Q: Which surface of the target, a FadR/GntR family transcriptional regulator from an unclassified Pantoea, does the binder cover?
Target sequence: MAFREAIEPQAARLAALHATQAQRTELSLLFREMIAVCAASKFDLARWLEADSAFHRLIFHSTDNCFYIPFGNLLETIFKCFFTWPSSAQDIFLDEHRKIYEAIMIGDADAAHRASMNLMLNSTQPRL
Starting minibinder: SIREIIEERIRKLALFIEYIKDIEEEVDLSDDERYRLRRDARRVIDEAIEPIFDLILEAEEEER

The predicted pose of the binder on its target:
């Protein structure tokens, strides 16, 4: 999707550059929640949607950029309120989320951009 | 430059509007879901356009 390609990798790049330590800590908690969802014996779609939407919203909020932040708010709303996937643990792309998380944690803006782009390209089926 | 940033952000807003139209075309939304999507998209546009206006004013001040 052209919009997501223009926005999400750049938001990840900016988050790697500008995230506060508190935001990095919050991101680690969200990623741990994603791991817990994948490790559970029964896949809990609602729990995944909450963690995934919060993860991506936090990335937009971590950009410290008033142009990017509003898009993060809408993406959270879309995931939680308007669009539900029939869910399987195989379709959540945990490793791709890990790469974004790790790049932001070490402040590697180029790696964050690439990891975000890779997630979108690998998850080409509409989550909507 | 400030002008290049303004142009880039306007372009991204145009892509956002196309994205919302694509969702409405590809997803079988109820009337209530469509209304909420449009309402929330409008709010995003309103919030994202404010920093563009700030940049336009800043660019005009520098040209005086």
């Amino acid at each position: 999707m052209a919009f997501r390609e223009a926005i999400e990798p750049q938001a990840a790049r900016l988050a790697a550059l500008h995230a506060t330590q508190a935001q990095r800590t919050e991101l680690s908690l969200l990623f741990r929640e994603m791991i817990a969802v994948c490790a559970a014996s029964k896949f809990d779609l609602a729990r995944w949607l909450e963690a995934d939407s919060a993860f991506h919203r936090l990335i937009f909020h971590s950009t410290d950029n008033c142009f990017y932040i509003p898009f993060g708010n809408l993406l959270e709303t879309i995931f939680k309120c308007f669009f539900t996937w029939p869910s399987s643990a195989q379709d959540i792309f945990l490793d791709e989320h890990r790469k974004i998380y790790e790049a932001i944690m070490i402040g590697d803006a180029d790696a964050a951009h690439r990891a975000s782009m890779n997630l979108m390209l690998n998850s080409t089926q509409p989550r909507l | 430059s400030i002008r290049e940033i303004i142009e880039e952000r306007i372009r991204k807003l145009a892509l956002f509007i196309e994205y919302i139209k694509d969702i409405e075309e590809e997803v079988d939304l109820s009337d209530d879901e469509r209304y909420r999507l449009r309402r929330d998209a409008r709010r995003v546009i309103d919030e994202a356009i404010e920093p563009i206006f700030d940049l336009i004013l800043e660019a005009e001040e520098e040209e005086r």

A: Its two helices lie across a largely hydrophobic, mostly helical surface: the target's Phe3, Phe67, Pro70, Phe71 and Leu74, continuing to Ile78, Phe82 and Leu128. All structures and rankings here come from computer prediction, not experiment. Each candidate faces the baseline, the best design so far.

Q: What happens with aspartate in place of the binder's Arg9, glutamine for Glu18 and leucine for Ala48?

A: The candidate ranks worse and is dropped. Position 9 still meets target Phe67, and 18 stays off the interface. Leu48 adds target Pro70 to alanine's partners, Phe67 and Phe71, but binder Leu13 loses Phe71 and Pro51 loses Phe67. The larger side chain may crowd its neighbours.

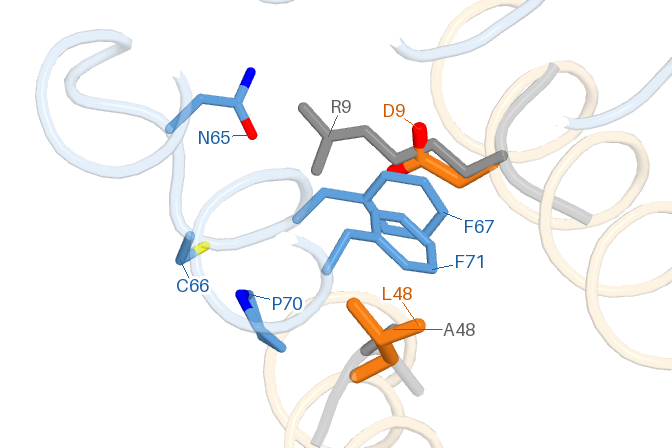
Leu48 and Asp9 with target Phe67, Pro70 and Phe71; old side chains are gray, new ones orange and target residues blue. In every panel, a dashed line is a polar contact in that particular model; the description keeps to bonds found in a majority of the models.

Q: And methionine in place of Ile20, Val27 and Val44?

A: It ranks far worse, with no reliable binding pose. In the baseline, Ile20 grazes target Leu74, Val27 meets Leu128, and Val44 sits against Pro70, Phe71 and Leu74. Methionine may be too long for that last site, though any of the three could be responsible.

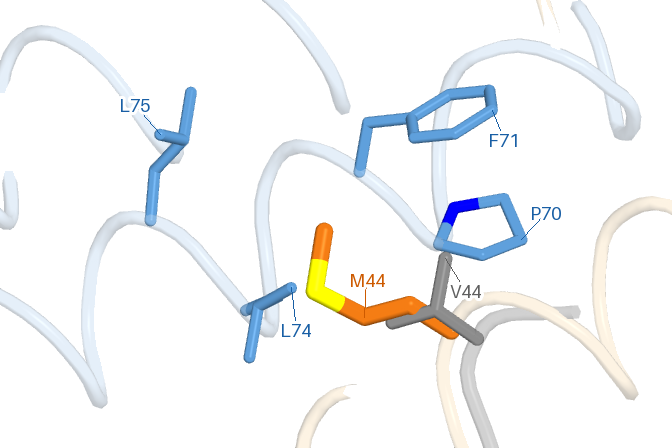
Met44, overlaid on the baseline pose, with target Pro70, Phe71 and Leu74.

Q: Methionine in place of Lys12, glutamate for Leu13 and histidine for Asp22?

A: Far worse, and the placement becomes uncertain. Baseline Lys12 touches target Ala6 and Phe67 and hydrogen-bonds to Tyr68, while Asp22 has no steady partner. Leu13 rests on target Phe71, where a charge is plausibly costly.

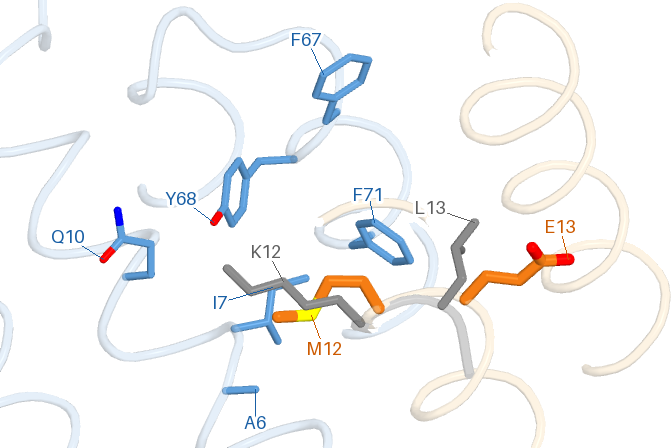
Met12 and Glu13 with target Ala6, Phe67, Tyr68 and Phe71.

Q: How about glutamine in place of Arg9, methionine for Leu13 and arginine for Asp22?

A: This too ranks far worse, without a dependable pose. It alters the first helix's contacts with target Phe67 and Phe71, but the cause remains unclear.

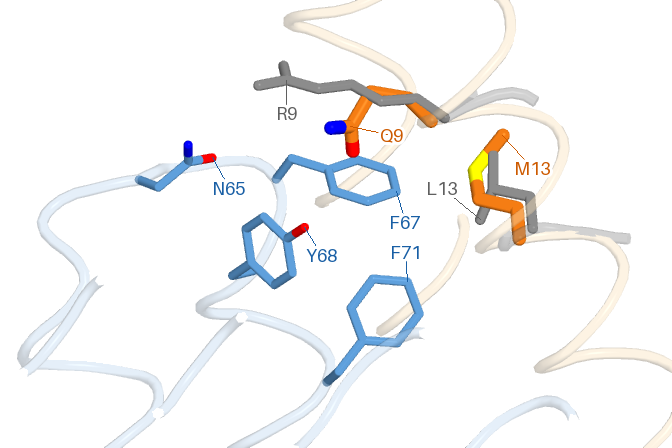
Met13 and Gln9, overlaid on the baseline pose, with target Phe67 and Phe71.

Q: Glutamine in place of Arg9, with tyrosine for Arg36 and lysine for Asp40?

A: The ranking is far worse, and no clear pose emerges. On the second helix, baseline Arg36 only brushes target Cys81, and Asp40 brushes Leu74 and Thr77. Gln9 recurs, making it a suspect, but it never appears alone.

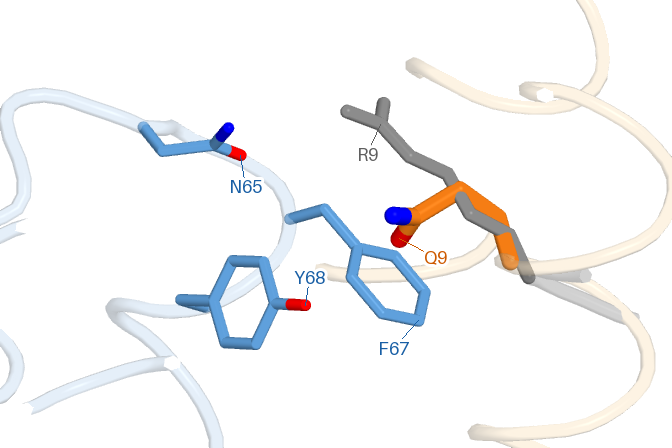
Gln9, overlaid on the baseline pose, with target Asn65, Phe67 and Tyr68.

Q: What about aspartate in place of Arg9, glycine for Ala14 and tyrosine for Ile45?

A: This ranks better and becomes the baseline. Asp9 keeps the contact with target Phe67, while positions 14 and 45 have no steady partner before or after. Binder Asp40 gains a hydrogen bond to target Thr77. Both Asp9 and that bond also appear in the first candidate, so the contacts do not explain the gain.

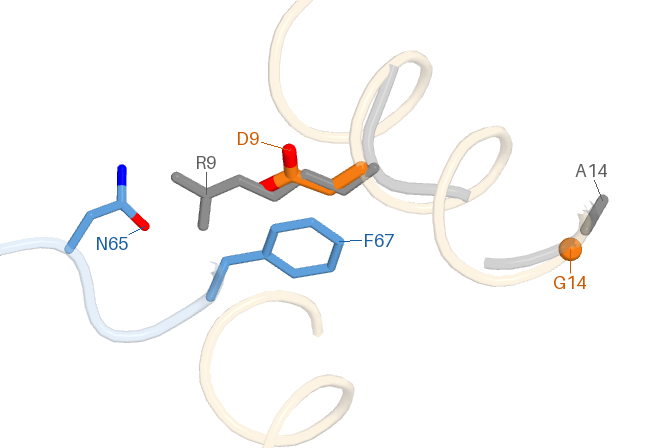
Asp9 and Gly14 with target Asn65 and Phe67.

Q: Glutamine in place of Glu47, alone?

A: It ranks about the same, so Glu47 stays. Both similarly shaped side chains lie against target Pro70, suggesting that the charge matters little here.

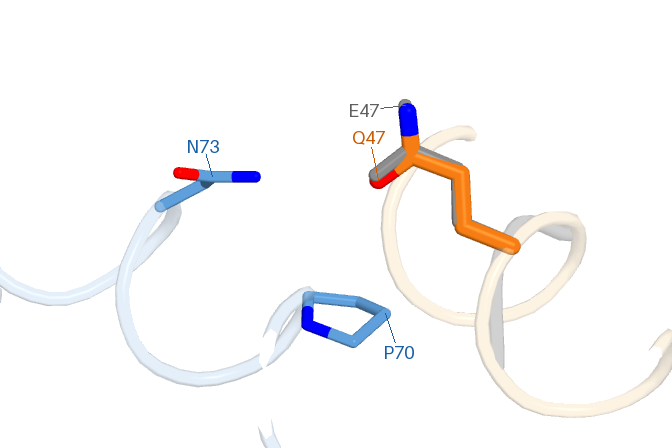
Gln47 with target Pro70 and Asn73.

Q: Glutamate in place of Asp9, isoleucine for Leu15 and proline for Ala48?

A: The candidate ranks far worse and lacks a trustworthy pose. Baseline Asp9 meets target Phe67, and Leu15 covers Ala2 and Phe3. Proline could distort the second helix just where Ala48 meets target Phe67 and Phe71, though its effect is not isolated.

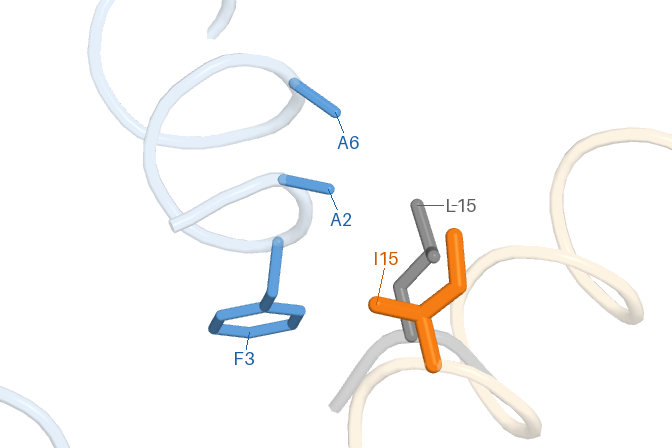
Ile15 with target Ala2, Phe3 and Ala6.

Q: Valine in place of Leu15, aspartate for Glu26 and serine for Ala48?

A: These rank far worse together, leaving the pose unresolved. Shorter side chains at 15 and 26 might fall short of target Phe3 and Leu128, respectively, while serine brings a polar group to target Phe67 and Phe71.

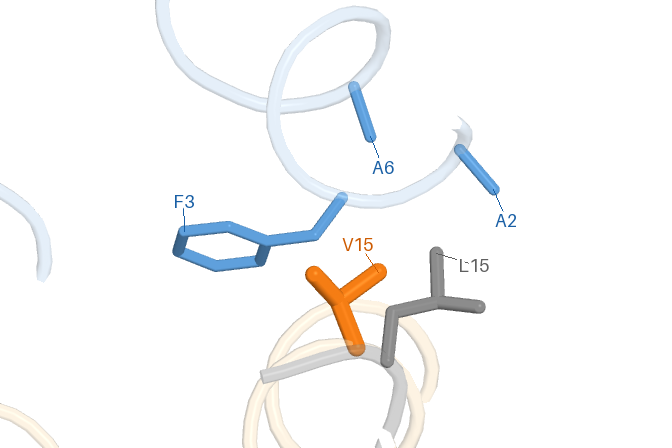
Val15, overlaid on the baseline pose, with target Ala2, Phe3 and Ala6.

Q: What does tyrosine in place of Phe16 do?

A: On its own it ranks far worse, with no convincing pose. Phe16 nestles among target Phe3, Phe71 and Leu74. Tyrosine adds only a hydroxyl, which probably finds neither room nor a hydrogen-bond partner in that hydrophobic cluster.

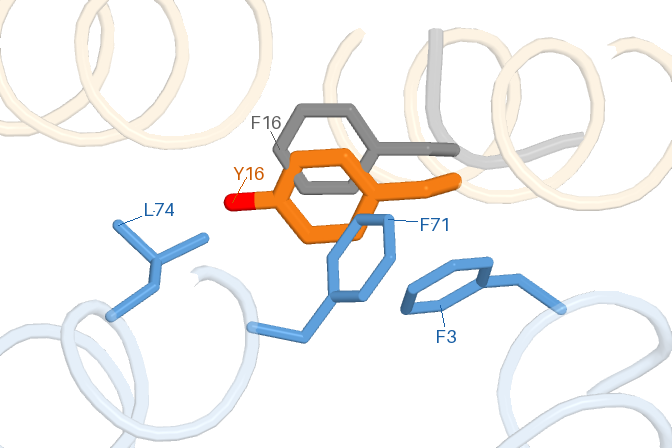
Tyr16, overlaid on the baseline pose, with target Phe3, Phe71 and Leu74.

Q: Isoleucine in place of Lys12, leucine for Val27 and glutamine for Arg64?

A: The result ranks better, and all three carry forward. Ile12 keeps target Phe67 and gains Phe3, giving up lysine's Ile7 contact and hydrogen bond to Tyr68. In the binder's loop, Leu27 reaches target Phe82 and Phe83, where valine by now has no steady partner. Position 64 stays off the interface. Added hydrophobic packing may outweigh the lost hydrogen bonds, which include Asp40's to target Thr77.

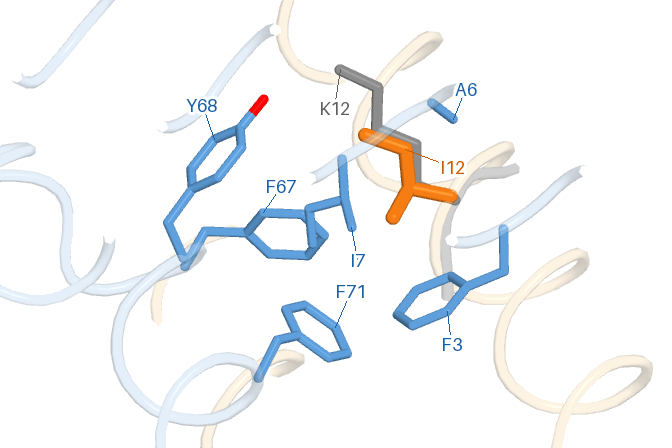
Ile12 with target Phe3, Ile7, Phe67 and Tyr68.

Q: Glutamine in place of Glu26, isoleucine for Val44 and aspartate for Ala48?

A: That ranks far worse, with no secure placement. Baseline Glu26 touches target Leu128, while Val44 and Ala48 share Phe71. Burying aspartate against that ring is a likely penalty, and isoleucine's extra bulk may contribute.

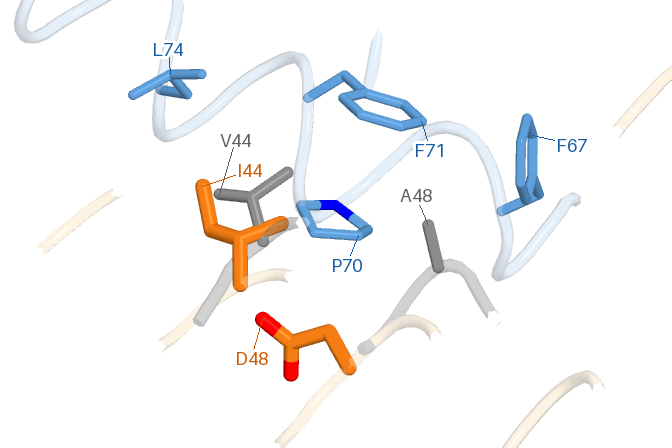
Ile44 and Asp48 with target Phe67, Pro70, Phe71 and Leu74.

Q: Leucine in place of Glu33, glutamate for both Asp40 and Arg43, and methionine for Glu62?

A: It ranks better, giving a new baseline. Leu33 meets target Phe82 as glutamate does, but offers the ring a nonpolar surface. Position 40 still only grazes target Leu74 and Thr77; 43 and 62 remain without steady contacts. Binder Arg36 now rests on target Cys81 and Phe82, and Leu27 adds Leu128. Fuller coverage here may help, though no single substitution can take the credit.

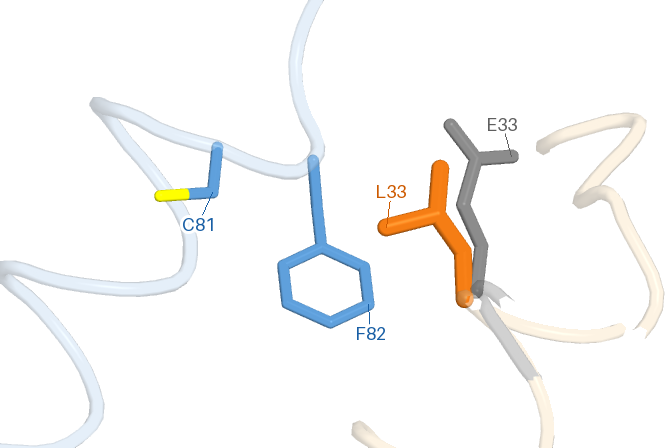
Leu33 with target Cys81 and Phe82.

Q: Leucine in place of both Arg36 and Glu40, with methionine for Ile52?

A: The candidate ranks far worse, and its pose is unreliable. It replaces Arg36's packing on target Cys81 and Phe82, Glu40's light touch on Leu74 and Thr77, and Ile52's contact with Phe67. Positions 36 and 40 may be exposed enough to prefer polar side chains, but Met52 could also be responsible.

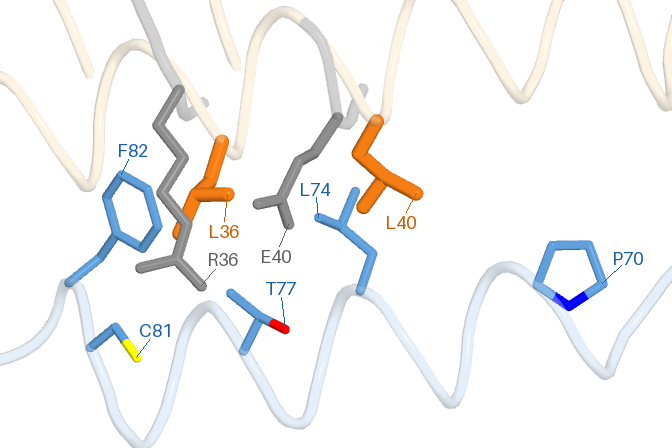
Leu36 and Leu40, overlaid on the baseline pose, with target Leu74, Thr77, Cys81 and Phe82.

Q: Alanine in place of Pro51?

A: This single substitution ranks better and is kept. Alanine touches the same target residues, Cys66 and Phe67. Binder Ile12 gains target Ile7, while Leu13 loses Phe71 and Arg36 loses Cys81. The benefit may come from the backbone, since alanine supplies the helical hydrogen-bond donor that proline lacks.

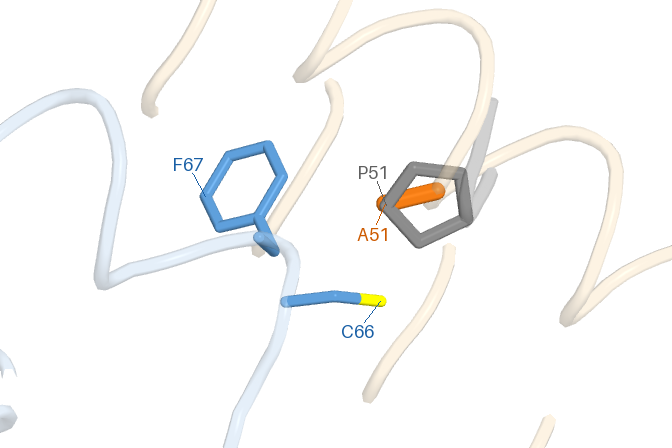
Ala51 with target Cys66 and Phe67.

Q: Tyrosine in place of Glu26, isoleucine for Leu37 and valine for Ala48?

A: It ranks worse, so the baseline stands. Tyr26 gives up target Leu128 and merely brushes Arg127. Ile37 loses leucine's contacts with target Ile78 and Phe82, and binder Arg36 also leaves Phe82. Val48 adds target Pro70, and binder Glu40 hydrogen-bonds to Thr77, but these gains apparently cannot offset the losses.

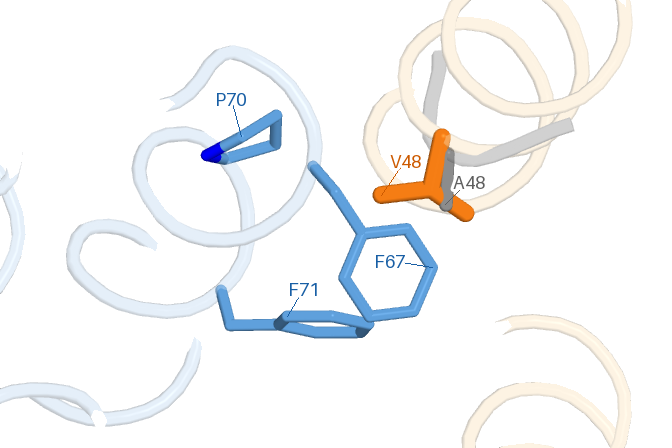
Val48 with target Phe67, Pro70 and Phe71.

Q: Which design is best overall?

A: The baseline carrying Ala51, which ranks far better than the start and has a confidently predicted interface.
Final sequence: SIREIIEEDIRILGLFIEYIKDIEEELDLSDDLRYRLRREAREVYDEAIEAIFDLILEAEEMEQ

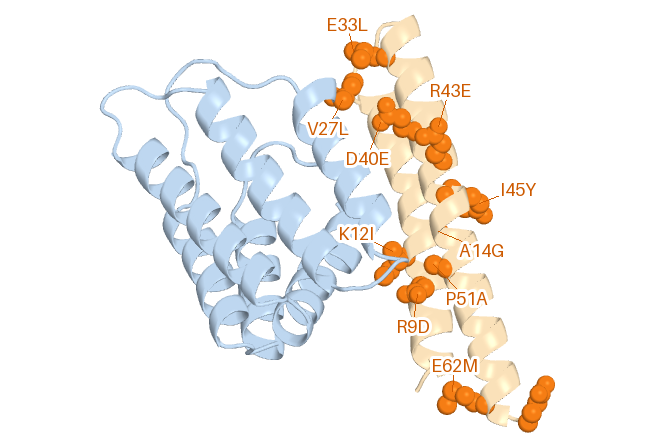
The final complex, with the target pale blue, the binder pale orange and side chains that differ from the start as orange spheres.

Q: What does this target want from a binder?

A: The predictions favor hydrophobic coverage of both ends of the site. At one end, binder Phe16 sits among target Phe3, Phe71 and Leu74, with Ile12, Leu15 and Tyr19 also covering Phe3. Compact Val44 and Ala48 face target Phe71, and Ala51 and Ile52 meet Phe67. At the other end, binder leucines at 27, 29, 33 and 37 surround target Phe82, while Ile23 covers Ile78. Position 47 accepts glutamate or glutamine.

The clearest things to avoid, from single substitutions, are tyrosine at 16 and proline at 51. The predictions also lean against bulkier or polar residues at 48, larger ones at 44, replacing Leu15 or Leu37, and leucines at 36 and 40, though that evidence comes only from combined substitutions.